Reshaping a minibinder against a cupin protein

The starting design was an 83-residue minibinder that laid its fifth strand alongside a strand of its target, a cupin type-2 domain-containing protein from Pseudomonadota, and rested its helix on the neighboring surface. All structures and outcomes here were computed rather than measured, with each change judged from the predicted interface.

Target sequence: MKTAQFEAIRLVLPANTEIPAHQVPGNITLHCLEGEVELDIAPTRIRLKADQWTYLDGGASHGVRAIVDTALLLTIFLDGRGASNSNL

Starting binder: MNLKRVEVRREGELRRLGPGVYSLPVEFVVEDASGREYILEATLYLNNGIVIPSVPSNLDLTPSDMRFIFRVAKRTIIERVRQ

A model of the two together, with the target as the first chain:
Amino acid sequence: MKTAQFEAIRLVLPANTEIPAHQVPGNITLHCLEGEVELDIAPTRIRLKADQWTYLDGGASHGVRAIVDTALLLTIFLDGRGASNSNL
Amino acid sequence: MNLKRVEVRREGELRRLGPGVYSLPVEFVVEDASGREYILEATLYLNNGIVIPSVPSNLDLTPSDMRFIFRVAKRTIIERVRQ
Repeated sequence: MKTAQFEAIRLVLPANTEIPAHQVPGNITLHCLEGEVELDIAPTRIRLKADQWTYLDGGASHGVRAIVDTALLLTIFLDGRGASNSNL
Repeated sequence: MNLKRVEVRREGELRRLGPGVYSLPVEFVVEDASGREYILEATLYLNNGIVIPSVPSNLDLTPSDMRFIFRVAKRTIIERVRQ
């Protein structure tokens, strides 16, 4: 049996913090624990409210904007791919 | 949780939001290791080949559970757009 490995990072973003579009190698989840963010995956913009999550595969480029004070949980899957310290 | 089954129970209206951009409301049925079933109402987005689920969760889903749901989500919306 193979156990999945991942790295989880809790991020605190004050309201109106913007992280410009970037890529994280590999697959990730973004889970909004508190607050609300807008994800910019051009041309689509998606809102994540508290208790919503999404999954981005294959290094999908995304930007993040905190609409209010927000806590996010970023999980990076390490199944043969290197983790990076990039922001969301 | 440790999901052993993920299925789409119901699909709503596929909407085209722009060139290569779609949304699809769905209901997932997920089954935990003890056989208990739960309903998750979600919206799936397809953006130029990239699938982005927007899933509310009041369940203790692990990252592996979320990946499982994502795989089913991806297949569902891609197949729906191709029809």

Binder V55 and S57 paired through the backbone with target W53 and D51. The binder's helix covered target W53, Y55 and F77, while its R67 and K74 formed salt bridges with target D79 and D57. Each new design was compared with the template, meaning the best design so far.

The first design combined N47→F and V51→L. Binder N47, on the fourth strand, had hydrogen-bonded to target T44 and the backbone of I41 and A42, while V51 grazed target Y55. The predicted effect was strongly negative. No reliable pose emerged, so the cause was unclear, although a phenylalanine side chain cannot supply asparagine's hydrogen bonds.

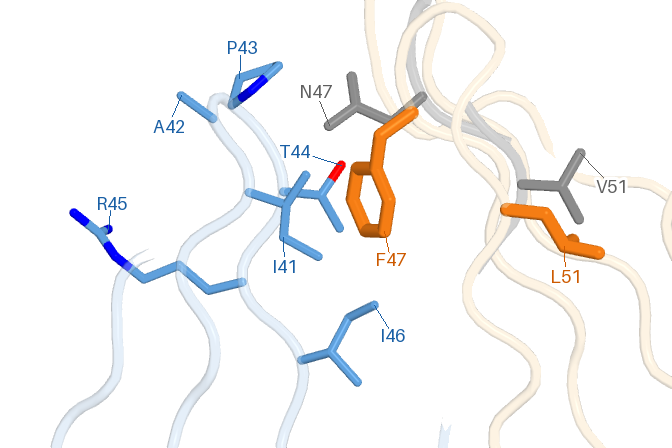
N47→F and V51→L overlaid on the earlier pose near target I41 to I46, with old side chains gray, new ones orange and target residues blue. Here and below, any dashes link polar atoms that lie close in one sampled model; some don't hold up in repeat predictions, and the text doesn't count them.

Next came V21→N and P53→L. Binder V21, on the third strand, had touched target P43, while P53 lay against target Y55 and made a backbone hydrogen bond to target T54. This design was predicted to bind better and became the template. In a shifted pose, N21 had no stable contact, L53 paired with and leaned on target W53, and binder I50 moved onto target I41, T44 and I46. Unlike proline, leucine has a backbone NH to donate, which probably suited strand pairing.

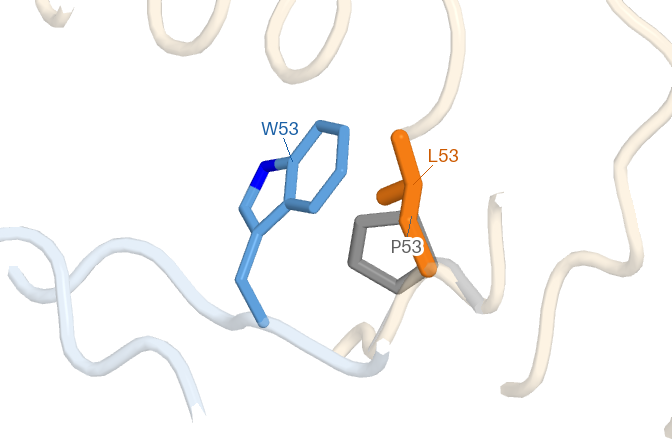
P53→L beside target W53, with the old binder overlaid on the new pose.

I52→L and V55→L both altered the pairing strand. Binder I52 had nestled against target I46, L48 and Q52, and V55 had paired with target D51 and touched W53. The calculation disfavored the pair. L52 lost target Q52, and L55 kept its backbone bond but lost target W53. The beta-branched originals may have fitted this strand better.

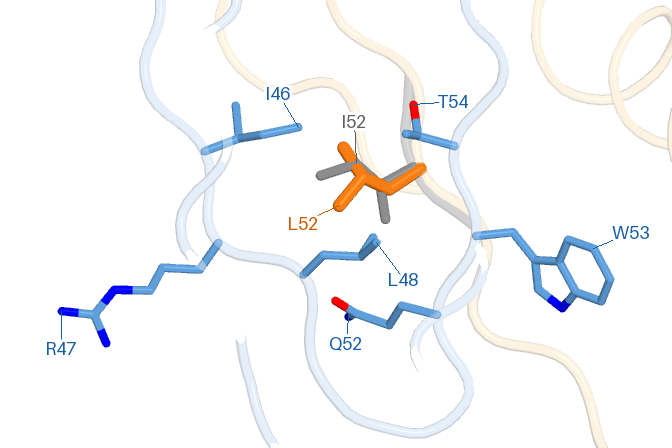
I52→L among target I46, L48 and Q52.

L53→E replaced the leucine paired with target W53, and R71→Y replaced a helix residue that skimmed target Y55. Predicted binding was far worse. The pose moved, leaving E53 scarcely in reach of target W53 and Y71 without a lasting partner. A charged carboxylate was probably a poor substitute for leucine against the tryptophan ring.

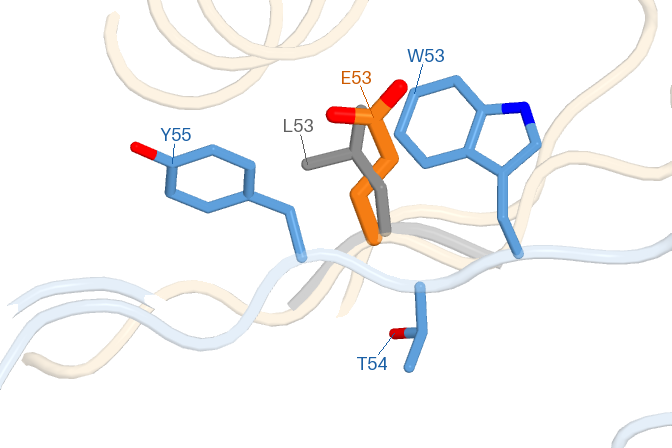
L53→E near target W53, T54 and Y55, with the old binder overlaid on the new pose.

On the helix, R67→K was combined with F70→L. Binder R67 had lain across target Y55 and F77 and bridged to D79, while F70 covered target T54 and Y55. The design was strongly disfavored by the calculation. K67 kept only target F77, and L70 only target Y55. The missing salt bridge and the reduced coverage could both have contributed.

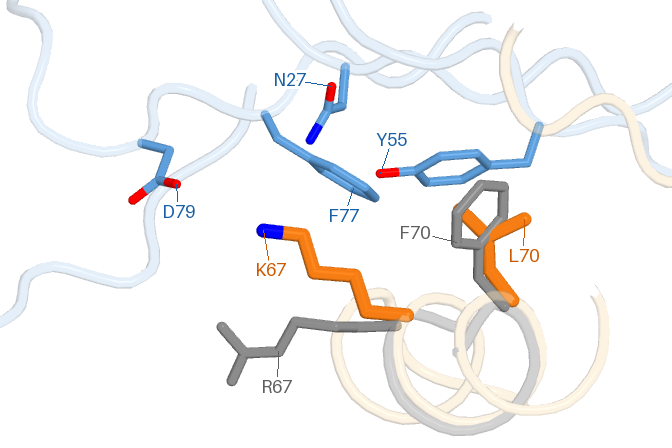
R67→K and F70→L near target Y55, F77 and D79, with the old binder overlaid on the new pose.

Y45→F and N47→R changed the fourth strand, where Y45 brushed target Q52 and N47 now rested on target I46. The prediction was essentially unchanged, and the template stayed. Both new residues kept those contacts, suggesting that this pose asked little of either position.

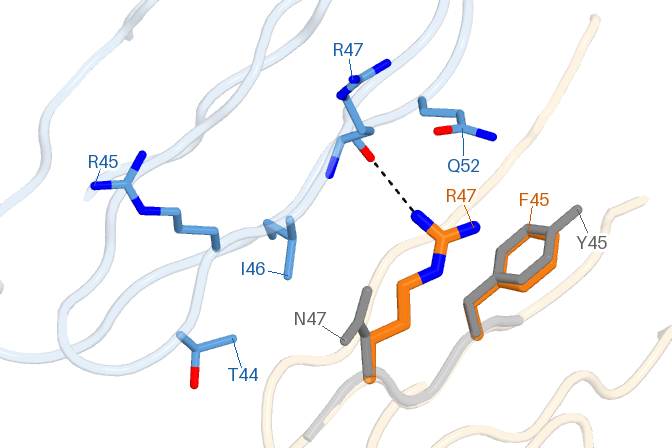
N47→R and Y45→F near target I46 and Q52.

Y45→F then appeared with L53→Q, replacing the tyrosine near target Q52 and the leucine on target W53. This time the predicted effect was strongly negative. The binder shifted, with F45 reaching target I46 and Q53 holding no consistent contact. Since F45 had just been tolerated, losing the hydrophobic leucine was the likelier cause.

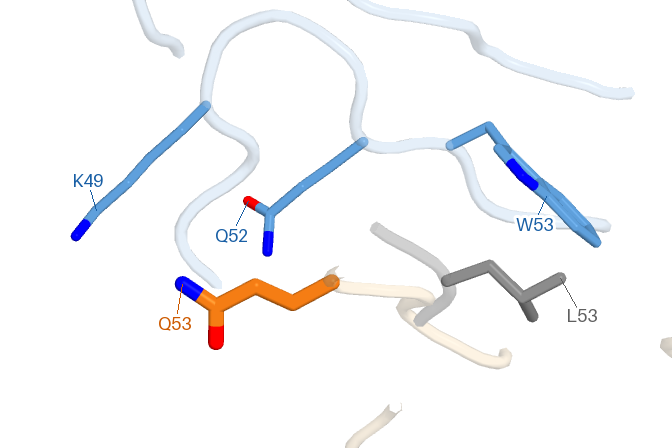
L53→Q near target Q52 and W53.

S54→N and P56→Q changed a serine that touched target Q52 and a proline that only just reached target D51. The calculation favored this design, making it the template. N54 met target I46 and hydrogen-bonded to T54, while Q56 bonded to target Q52 and the backbone of D51. The strand slid so that binder L53 paired with target Y55, and binder Y45 took over from I50 on target T44 and I46. The new amides plausibly stabilized this alignment, though their contributions could not be separated.

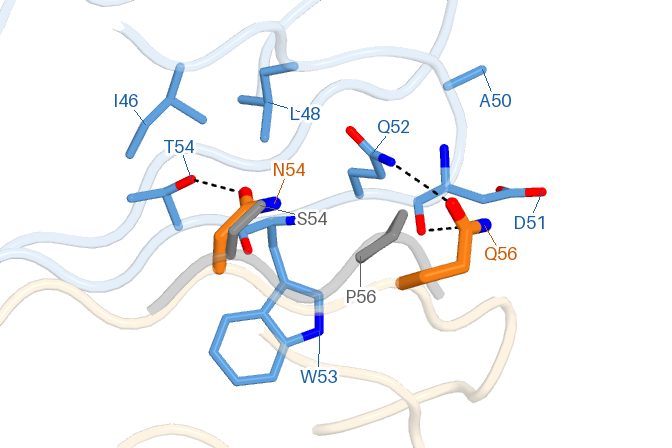
S54→N and P56→Q near target I46, D51, Q52 and T54, with the old binder overlaid on the new pose.

The next design carried N47→K and L53→I. Binder N47 had regained its bonds to the backbone of target I41 and A42, and L53 lay against target W53 and Y55. It was predicted to bind much worse. K47 made only glancing contacts, and I53 paired with target W53, as in the previous alignment. Hydrophobicity alone may not have been enough at position 53, though the lost asparagine bonds could also have mattered.

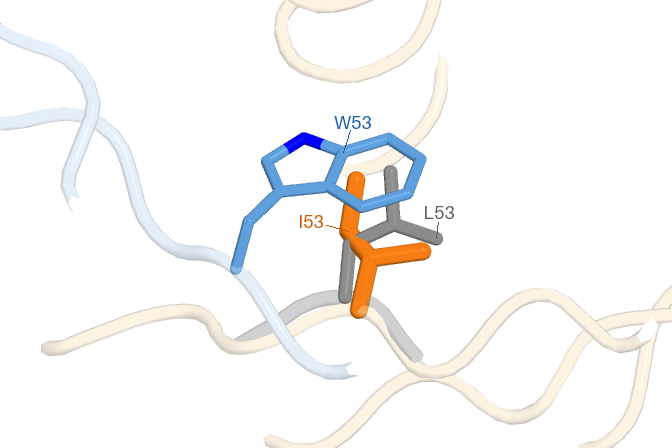
L53→I beside target W53, with the old binder overlaid on the new pose.

Q56→N and R67→K replaced the glutamine bonded to target D51 and Q52 and the arginine spanning target Y55, F77 and D79. The calculation strongly disfavored them. In a changed pose, N56 had no persistent contact, while K67 kept both rings and hydrogen-bonded to target Y55 but lacked the salt bridge. Both replacements preserved the general chemistry, so shorter reach was a plausible problem.

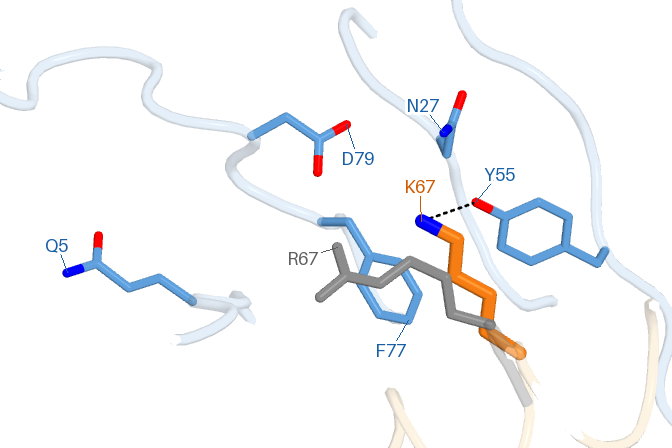
R67→K near target Y55, F77 and D79.

N48→S altered a loop residue at the fringe of target P43, and R67→F replaced the same bridging arginine. The predicted effect was large and negative. S48 found no regular partner, and F67 touched only target Y55. An aromatic ring apparently could not make up for arginine's contacts with target F77 and D79 in this template.

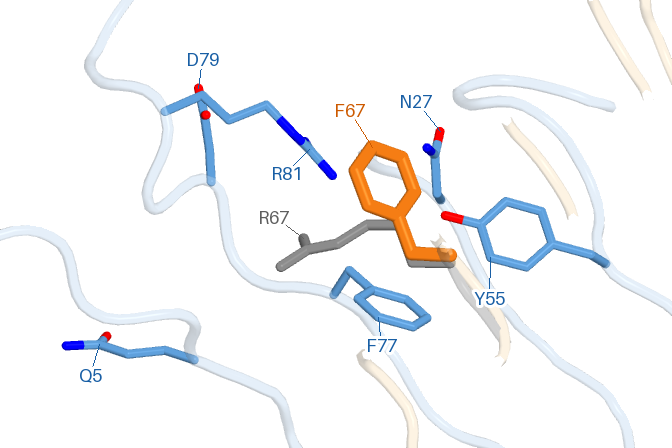
R67→F near target Y55, F77 and D79.

I50→K was paired with S64→D. Binder I50, early in the fifth strand, had touched target A60, while S64 on the helix had no settled contact. The predicted effect was positive, and both replacements entered the template. K50 lay along target D57, G59 and A60 and hydrogen-bonded to the backbone of G58. D64 reached target T3 and A4, bonding to the latter's backbone. Either may have helped by giving exposed loop backbone a polar partner.

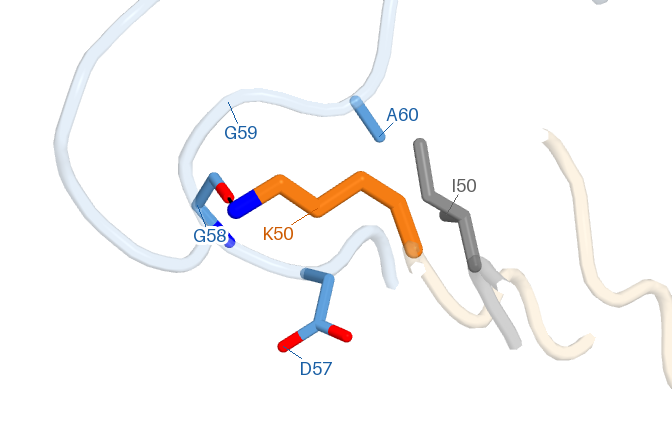
I50→K beside the target loop from D57 to A60.

P63→A and R67→P changed the helix, where P63 sat against target F6, T75 and F77. Binder R67 now touched target A4, Y55 and F77, without its earlier salt bridge. Predicted binding hardly moved, and the template was retained. A63 met target W53 and T75, and P67 kept target Y55 and F77. Arginine may have become easier to replace once the bridge was gone.

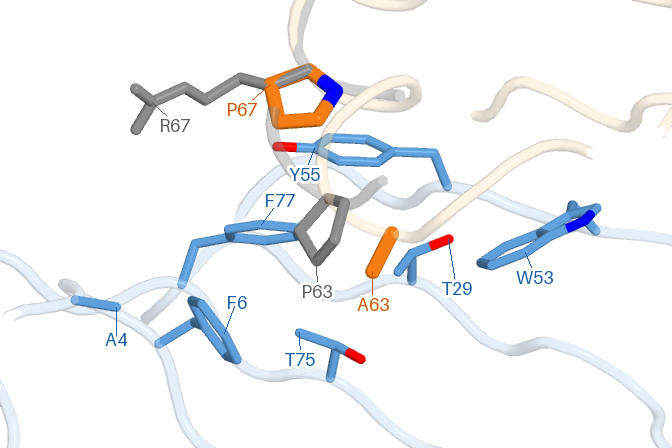
R67→P and P63→A near target W53, Y55, T75 and F77.

N47→L and F70→P removed the amide bonded to target I41 and A42 and the ring resting on target Y55 and D57. The calculation was indifferent, so neither was kept. L47 settled against target I41 and T44, and P70 still touched target Y55. New hydrogen bonds, from binder N48 to target A42 and from binder K74 to target Y55, may have offset the losses.

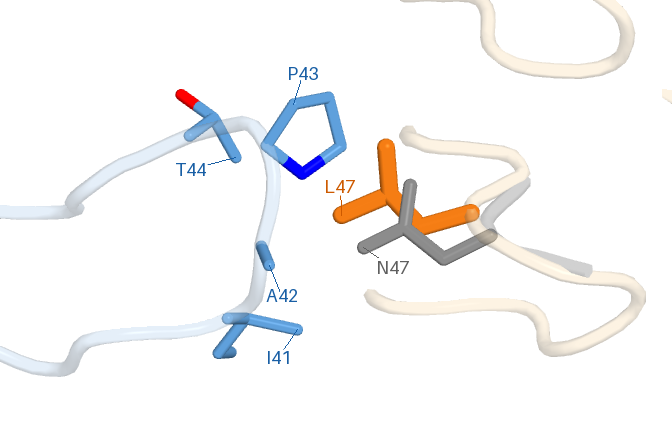
N47→L beside target I41 to T44.

V51→K and V55→Y replaced two valines whose backbones paired with target D57 and W53, respectively. This design was predicted to bind far worse. Both pairings survived, but binder L53 lost its side-chain contacts with target W53 and Y55, and binder L61 also came off that tryptophan. The larger side chains may have disturbed their neighbors' fit.

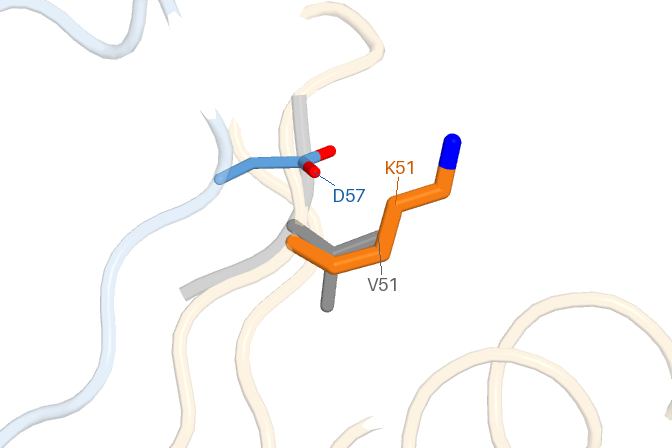
V51→K beside target D57.

N47→K and D64→E changed two residues that bonded to target backbone, N47 at I41 and A42, and D64 at A4. The predicted effect was about neutral, and the template stood. K47 rested against target I41 and A42, while E64 had no sustained contact. Those hydrogen bonds therefore seemed dispensable, hinting that K50 mattered more than D64, and that L53→I had caused the earlier loss alongside N47→K.

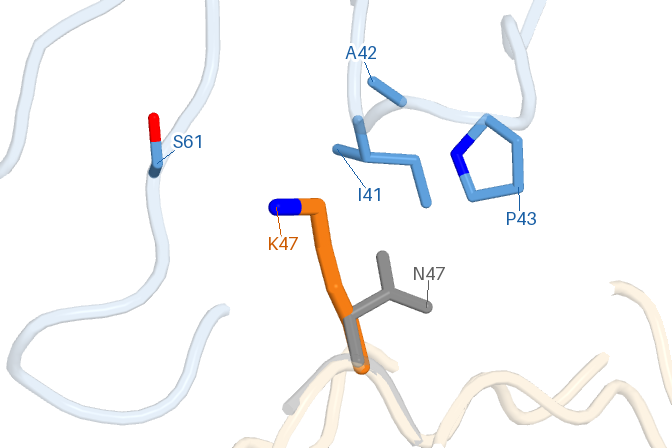
N47→K near target I41, A42 and P43.

The best design overall was the template carrying V21→N, I50→K, P53→L, S54→N, P56→Q and S64→D. It was predicted to bind far better than the starting design, and its interface was modelled with confidence.

Final binder: MNLKRVEVRREGELRRLGPGNYSLPVEFVVEDASGREYILEATLYLNNGKVILNVQSNLDLTPDDMRFIFRVAKRTIIERVRQ

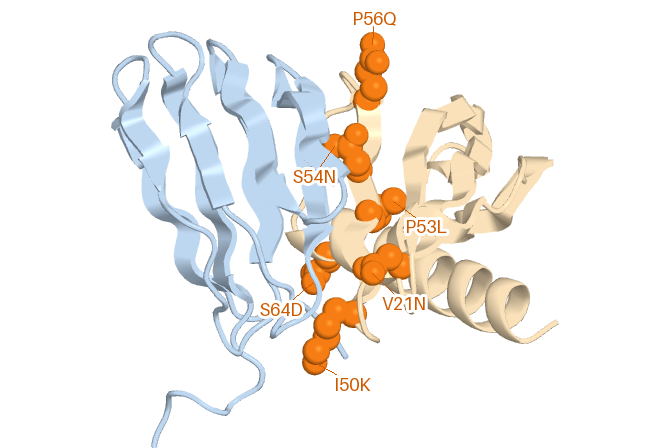
The final complex, with the target pale blue, the binder pale orange and side chains that differ from the start as orange spheres.

Because replacements came in pairs, preferences at single positions remain inferences. The predictions favored a binder strand paired along target W53 to D57, with leucine at binder position 53 against target W53 and Y55, and compact, beta-branched residues at binder positions 51, 52 and 55. Around that core they favored polar side chains, with N54 and Q56 facing target T54 and Q52, and K50 reaching the target loop at G58. The binder's helix covered the target's aromatic surface, with arginine preferred at position 67 while it bridged to target D79.

Binder positions 47, 63, 64, 67 and 70 each tolerated some change in the final template. What the predictions advised against was a polar, charged or beta-branched residue at binder position 53, bulkier residues in place of the strand's valines, and shortening side chains that reached polar partners on the target.